User: The target is acyl carrier protein from Pseudomonadota.

Target sequence: MNASDLDKVRGFVAGMLRDHDDHGAFSDSESLIKVGRLDSLSVVKLVTFLEGDFAVDFGEVEFDPQRLDSVNGIAAVIEEYRALH

Starting minibinder: DDDEDDEEEEIINILLDLLAVKKRFRKGNNLGEVREEVKRLLKRVRKIMKNRNDDDDDIDEVLRELIGKLENLLEEVDEKLEEEEEQ

Folding the sequences together gives this model.
């Protein structure tokens, strides 16, 4: 995944954190939902983001909400979908 | 145990079921059953919306996103069923 795509993912995550009044720094690898920085409903927003901004089709990619717990996990879903095409 | 946790759990379960139905749709399995499952999922989301006593804009946004996804999927399924009738 190129740096521009990673910045888009980081930007979306930062936006969700701001909506939860969280302005703290985060790394690409750290847990966001399991540790409570984002709520479990953020998974729905992440699915929408992936479908809209990266054209991910979850009818073709195996879905596991635990993978959407970090920037790296989100990036891996995008990379898996791209490998199918 | 909390009402809030039960609602969030149901919303996530609806998302999981939606994506599972989408996978079945992409495989082309029994489109009539797919259509009925999408309609049942819509009823589940609408039930949550009807039973809400809380003005939480984040939950409302999530519910509208789910309805949008389900309505789009239903439209895709109906289009595919029409194509099969032309065979």
């Amino acid at each position: 995944m190129n740096a521009s795509d990673l910045d888009k993912v980081r930007g979306f995550v930062a936006g969700m954190l701001r909506d939860h009044d969280d302005h703290g720094a985060f790394s690409d690898s750290e847990s966001l939902i399991k540790v409570g920085r984002l709520d479990s409903l953020s998974v729905v927003k992440l699915v929408t983001f992936l479908e809209g901004d990266f054209a991910v089709d979850f009818g073709e990619v195996e879905f596991d909400p635990q993978r959407l717990d970090s920037v790296n996990g989100i990036a891996a879903v995008i990379e898996e979908y791209r490998a199918l095409h | 145990d909390d009402d809030e946790d039960d609602e969030e759990e149901e919303i996530i379960n609806i998302l999981l079921d939606l994506l599972a139905v989408k996978k079945r749709f992409r495989k082309g399995n029994n489109l009539g059953e797919v259509r009925e499952e999408v309609k049942r999922l819509l009823k589940r989301v609408r039930k949550i919306m009807k039973n809400r006593n809380d003005d939480d804009d984040d939950i409302d946004e999530v519910l509208r996103e789910l309805i949008g996804k389900l309505e789009n999927l239903l439209e895709e399924v109906d289009e595919k069923l029409e194509e099969e009738e032309e065979q």

Advisor: All structures and outcomes here are computed, with none measured by experiment.

User: So if I introduce E8T and D58E into the binder, does predicted binding go down?

Advisor: No, it holds about steady, and the starting design remains the running best. In the binder's first helix, T8 escapes E8's repulsion with target D39 but gives up a hydrogen bond to target S40. In the third helix, E58 keeps the salt bridge to target K45 while bringing its own negative charge near D39. Gains and losses may cancel.

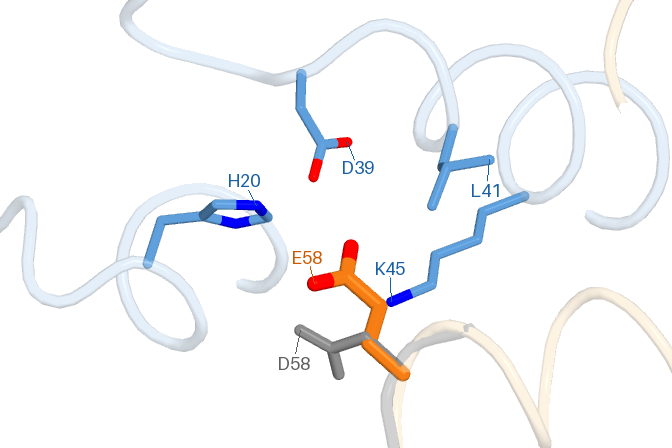
Close-up of D58E beside target H20, D39, L41 and K45, with the old side chain gray, the new one orange and target residues blue. In every panel, a dashed line is a polar contact in that particular model; the text goes by what most predictions agree on, which may be fewer bonds.

User: What happens to binding in the L15I, I59V, E65W, K69T variant?

Advisor: It likely falls sharply. Binder L15 had nestled among target V43, V44, V47 and F63, I59 lay against target L41, and E65 and K69 hydrogen-bonded to target T48. The new design cannot be placed reliably on the target, so there are no contacts to show which swap matters.

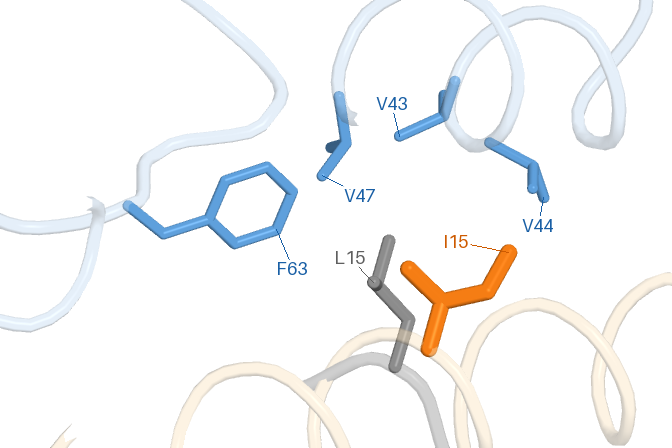
Close-up of L15I with target V43, V44, V47 and F63.

User: Are I11L and V62E expected to increase the binder's affinity for the target?

Advisor: No; a large decrease is expected. Binder L11 only grazes target L41, where I11 sat firmly. V62E puts a carboxylate against target L41, V44 and K45, with no salt bridge to the lysine. Pressing a charge onto this largely hydrophobic surface is probably costly, though either swap could contribute.

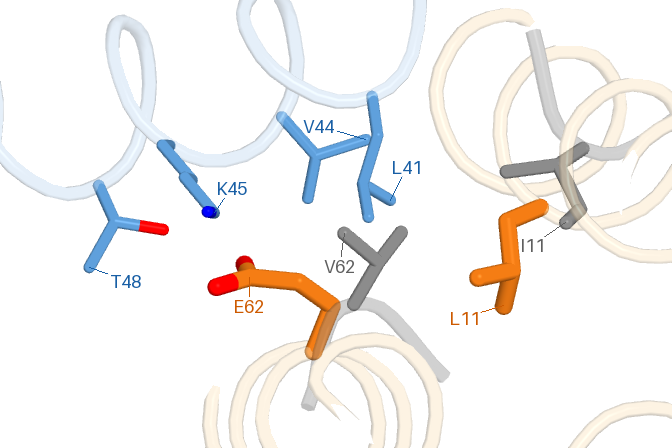
Close-up of V62E and I11L with target L41, V44, K45 and T48.

User: If I introduce L15F, K23E, I59D and E65L, does predicted binding go down?

Advisor: Yes, it drops. Binder F15 keeps most of leucine's partners but loses target V43. E23 gives up the lysine's salt bridge to target E62, D59 leaves target L41, and L65 trades a hydrogen bond for nonpolar contact. Binder L19 also slips off target F58, so a poorer hydrophobic fit may be involved.

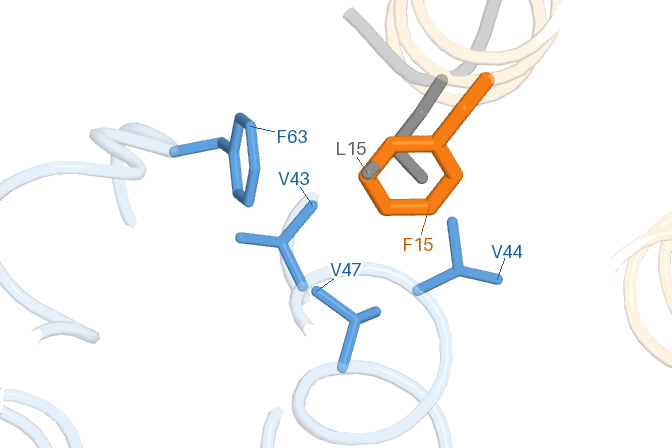
Close-up of L15F with target V43, V44, V47 and F63.

User: What happens to binding with K22Y, R26I, E61D and K69G?

Advisor: It likely goes far down, and the binder docks differently. Binder K22, R26 and K69 had formed salt bridges with target E51 and D57, and none of their replacements can. Y22 ends up against target L41, V44 and K45, while D61 has no lasting contact. Those positive charges may help orient the binder.

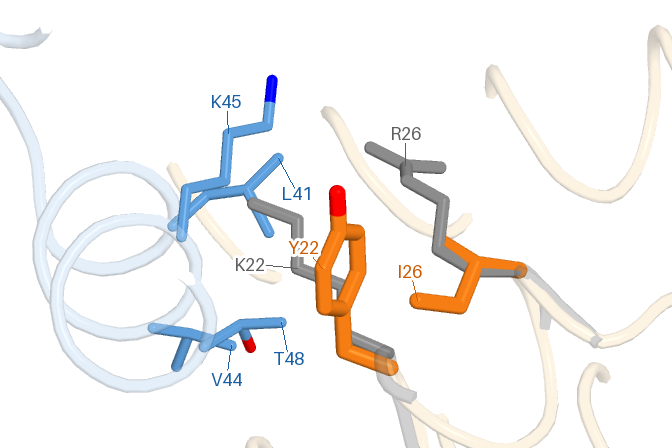
Close-up of K22Y and R26I with target L41, V44, K45 and T48, the old binder overlaid on the new pose.

User: Are R26K and E65L expected to increase affinity?

Advisor: No; little change is expected, and the swaps are not kept. Binder K26 preserves arginine's salt bridge to target D57. L65 loses the hydrogen bond to target T48 but rests against T48 and V44, suggesting that this bond is replaceable.

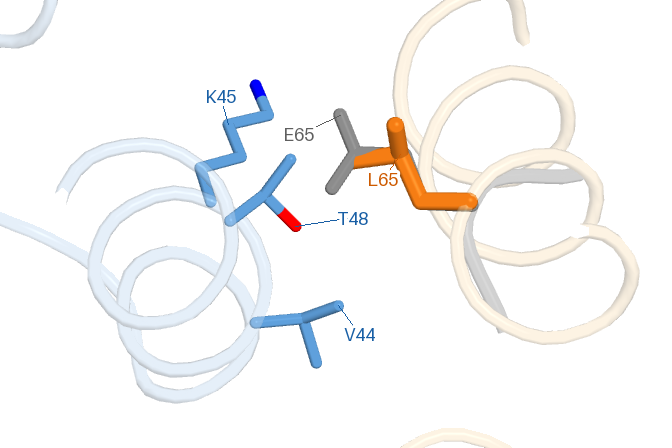
Close-up of E65L with target V44, K45 and T48.

User: So if I introduce L19D and V62E, does predicted binding go down?

Advisor: Yes, it drops steeply, and no trustworthy arrangement of the complex emerges. Binder L19 had covered target F58 and F63, and V62 had covered target V44 and K45. Both become acids, which are costly to pull out of water and plausibly ill suited to such surfaces.

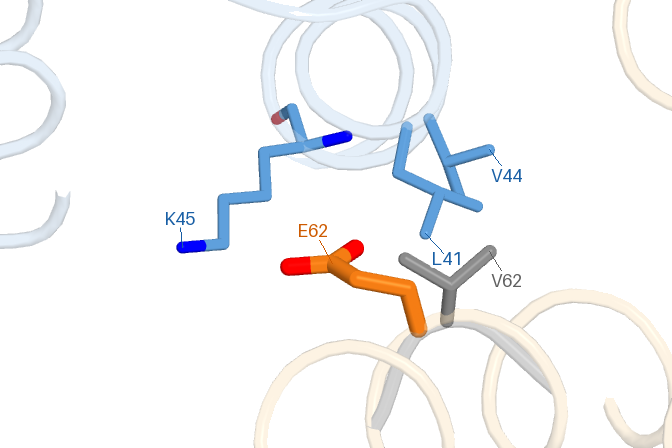
Close-up of V62E with target L41, V44 and K45.

User: What happens to binding in the I12M, L16I, L19F, D58E variant?

Advisor: It likely goes up, and this design becomes the running best. Binder I12 touched target L41, whereas the longer, flexible M12 reaches target S40, V43 and P65. I16 keeps target F63 but releases P65. F19 meets target V47 as well as the rings of F58 and F63, and E58 adds a hydrogen bond to target H20. Fuller hydrophobic coverage may explain the gain, but no swap can be credited alone.

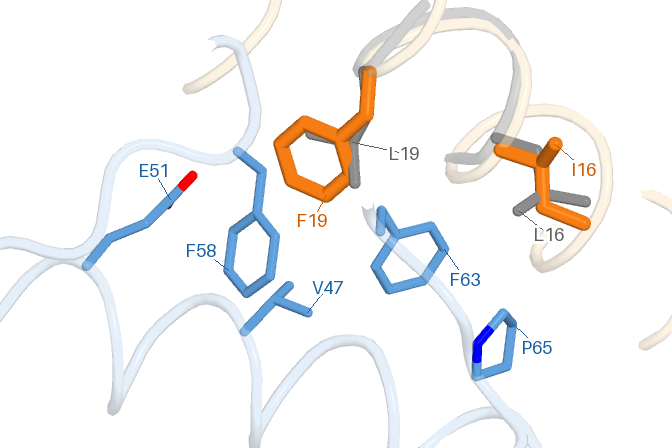
Close-up of L19F and L16I with target V47, E51, F58, F63 and P65.

User: Starting from there, are D2P, F19L, K23G and R26F expected to increase affinity?

Advisor: No; a decrease is expected. Binder F26 still touches target G59 but cannot keep arginine's salt bridge to target D57. L19 meets the same residues as F19 with a smaller side chain. Positions 2 and 23 have little or no contact either way, although glycine could loosen the binder's helix.

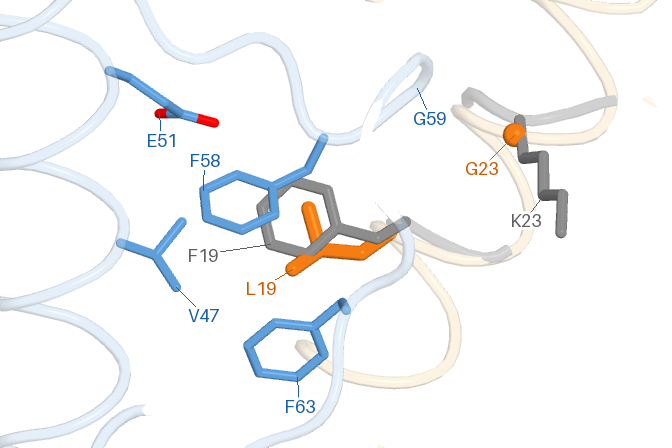
Close-up of F19L and K23G with target V47, E51, F58, G59 and F63.

User: If I introduce E58W and K69Q, does predicted binding go down?

Advisor: Yes, by a lot. Binder W58 lies against target H20, S42 and K45, without glutamate's hydrogen bond or salt bridge. Q69 still bonds to target T48 but loses the charge pairing with target E51. Other binder residues pick up salt bridges to K45 and E51, apparently without making up the loss.

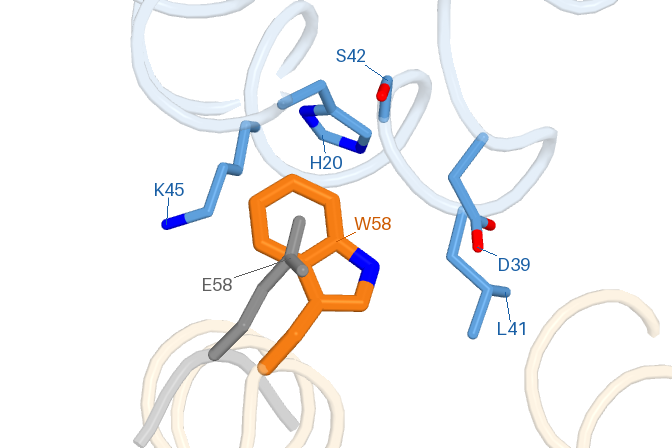
Close-up of E58W with target H20, D39, L41, S42 and K45.

User: What happens to binding with L15V, R26S, E58V and E65F?

Advisor: It likely drops a long way. The shorter binder V15 no longer reaches target V47, S26 loses target D57, and V58 only brushes target K45. F65 touches target T48 without a hydrogen bond. The design seems to weaken both the hydrophobic center and the charge pairs flanking it.

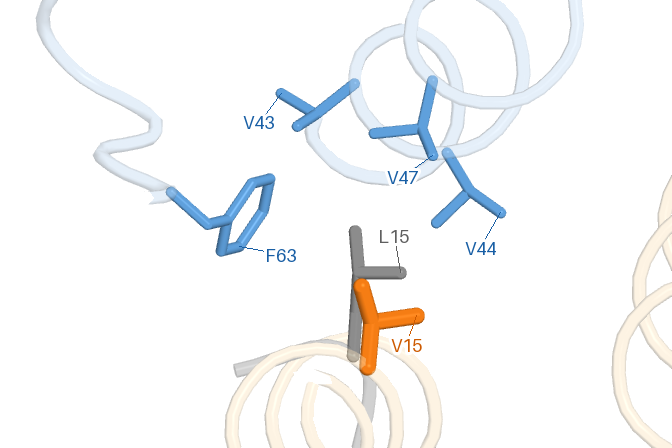
Close-up of L15V with target V43, V44, V47 and F63.

User: Are E8K and F25L expected to increase affinity?

Advisor: Yes, an increase is expected, and both swaps join the running best. Binder E8 faced the like charge of target D39. K8 forms a salt bridge there, adds a backbone hydrogen bond with target S40 and still touches target L41. Binder K22 also regains a salt bridge to target E51. Position 25 has no stable target contact before or after, so charge reversal is the likelier cause, though it is not tested alone.

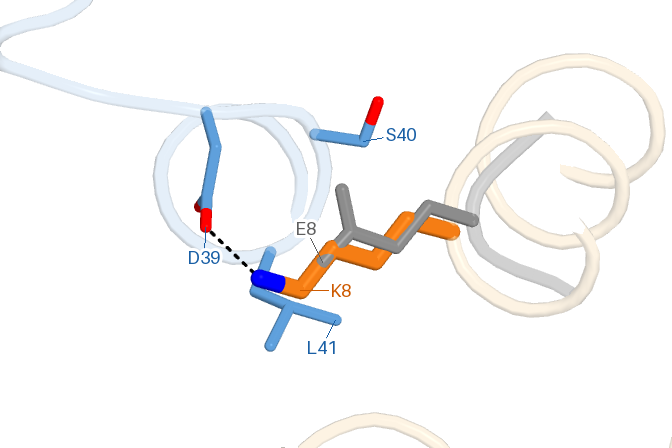
Close-up of E8K with target D39, S40 and L41.

User: So if I add R26E, I59P, V62T and E65I to that, does predicted binding go down?

Advisor: Yes, it drops heavily. Binder E26 puts a negative charge beside target D57 and E60, turning attraction into repulsion. P59 loses target L41 and may distort the binder's third helix. T62 loses contact with target K45, and I65 exchanges the hydrogen bond to target T48 for contact with V44.

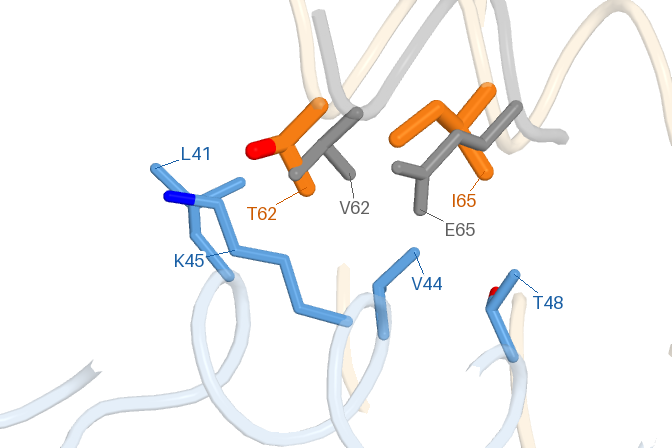
Close-up of V62T and E65I with target L41, V44, K45 and T48.

User: What happens to binding in the M12Y, L15I, F19K, K23M variant?

Advisor: It likely goes down substantially. Binder Y12 keeps methionine's partners and M23 stays peripheral, but I15 loses target V43. K19 gains a salt bridge to target E51 while losing V47 and laying a charged side chain against F58 and F63. That aromatic patch probably prefers a nonpolar partner.

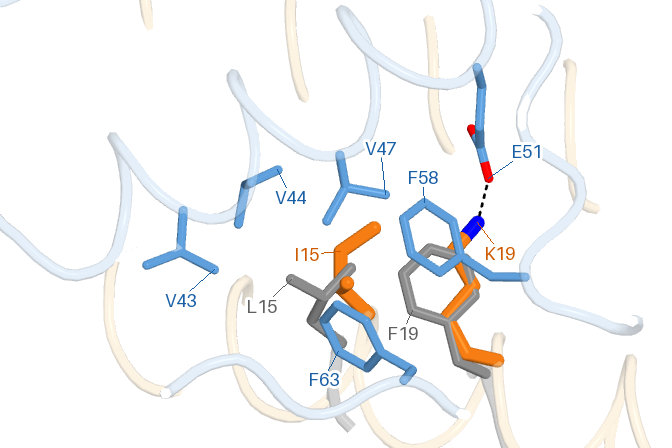
Close-up of F19K and L15I with target V43, V44, V47, E51, F58 and F63.

User: Are M12L, F19V, E61D and L66F expected to increase affinity?

Advisor: No; a large decrease is expected. Binder L12 falls short of target P65, and V19 of target V47. D61 loses a faint contact with target K45, while the bulkier F66 still touches just target V44. Binder L15 also loses target V43, and E58 its bond to target H20, hinting that the helices sit less snugly despite some new contacts elsewhere.

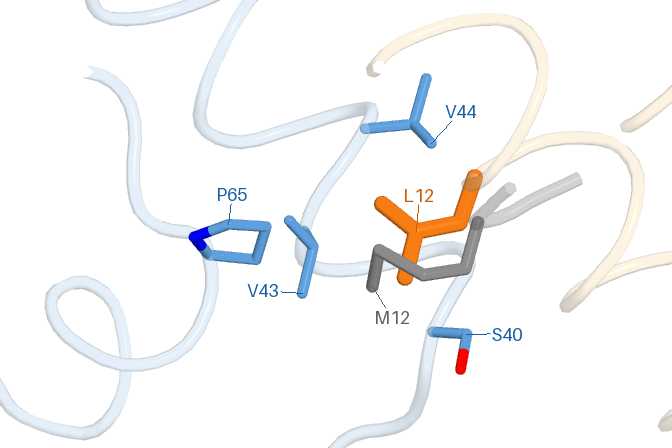
Close-up of M12L with target S40, V43, V44 and P65.

User: If I introduce L15F, R26K, E58K and E65Y, does predicted binding go down?

Advisor: Yes, markedly. Binder F15 loses target V43 and F63, and K58 confronts target K45 with a like charge. These changes seem to outweigh K26's added salt bridge to target E60 and Y65's hydrogen bond to target E51.

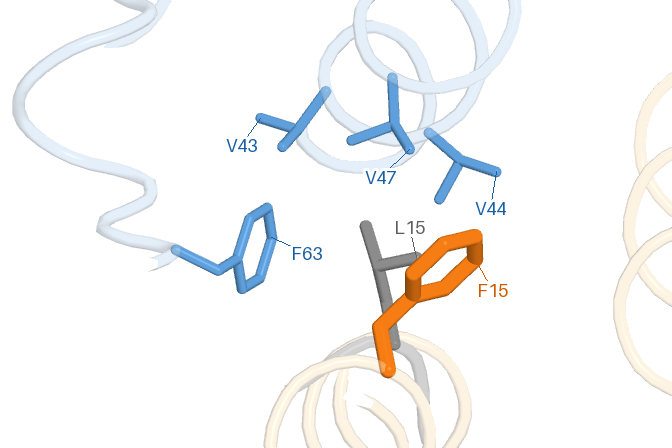
Close-up of L15F with target V43, V44, V47 and F63.

User: What happens to binding with I16V, F19L, R26V and E65Q?

Advisor: It likely goes down. Binder V16 hardly reaches target F63, and V26 cannot pair with target D57. Q65 preserves the hydrogen bond to target T48, and L19 keeps phenylalanine's partners. As in the earlier F19L design, position 26 loses its charge too, so leucine's own effect stays unclear.

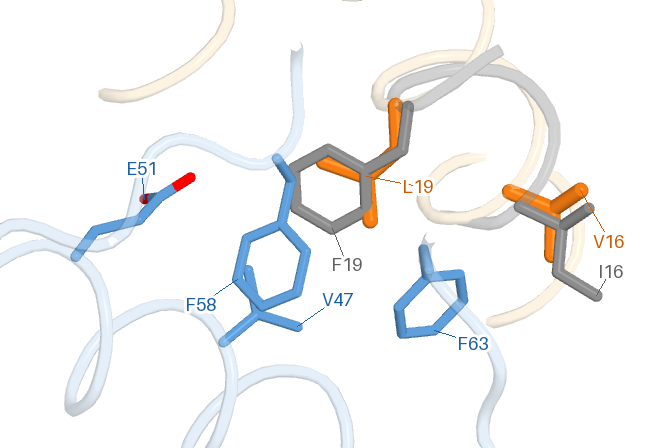
Close-up of F19L and I16V with target V47, E51, F58 and F63.

User: Are K22L and D56S expected to increase affinity?

Advisor: No; essentially no change is expected, so the running best stands. Binder L22 gives up salt bridges to target E51 and D57 but settles against target F58 and G59, which may compensate. Position 56, in a binder loop, stays clear of the target.

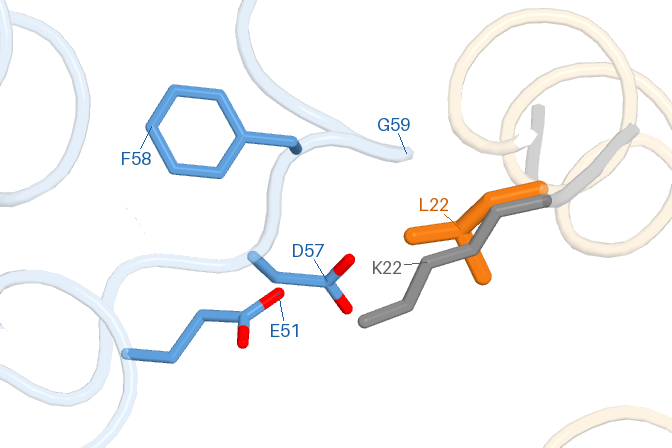
Close-up of K22L with target E51, D57, F58 and G59.

User: Which design is best overall?

Advisor: The one carrying E8K, I12M, L16I, L19F, F25L and D58E. It is predicted to bind better than the start, with a confidently modelled interface.

Its sequence: DDDEDDEKEEIMNILIDLFAVKKRLRKGNNLGEVREEVKRLLKRVRKIMKNRNDDDDEIDEVLRELIGKLENLLEEVDEKLEEEEEQ

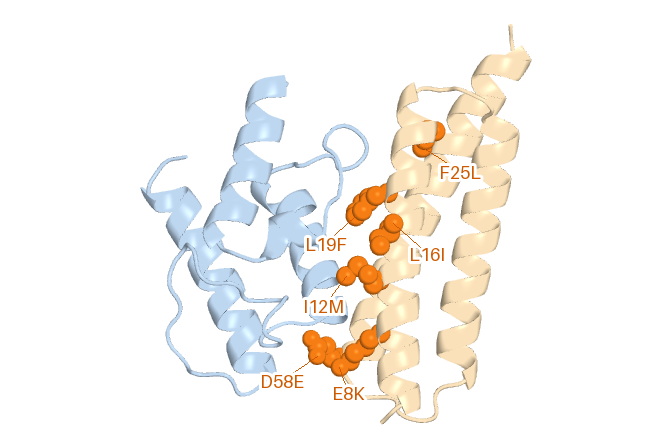
The whole final complex, with the target pale blue, the binder pale orange and side chains that differ from the start as orange spheres.

User: What does this target want from a binder?

Advisor: The predictions favor a hydrophobic center with matched charges around it, though the swaps all come in groups, so individual preferences are inferences.

On the binder's first helix, they favor leucine at 15 against target V43, V44, V47 and F63; every design replacing it fares worse. Beside it, they favor a long, flexible M12 reaching target P65, a nonpolar I16 against F63, and a large hydrophobe such as F19 against F58 and F63. Binder I11, I59, V62 and L66 cover target L41 and V44 with aliphatic side chains.

At the edges, they favor positive charges at binder position 8 for target D39, at 26 for D57 and at 69 for E51, plus an acid at 58 for target K45. Binder positions 22 and 65 appear more forgiving, each tolerating leucine.

The predictions argue against charges at binder positions 19 and 62, shrinking the central hydrophobes, acid or proline at 59, and like charges facing target D57 or K45.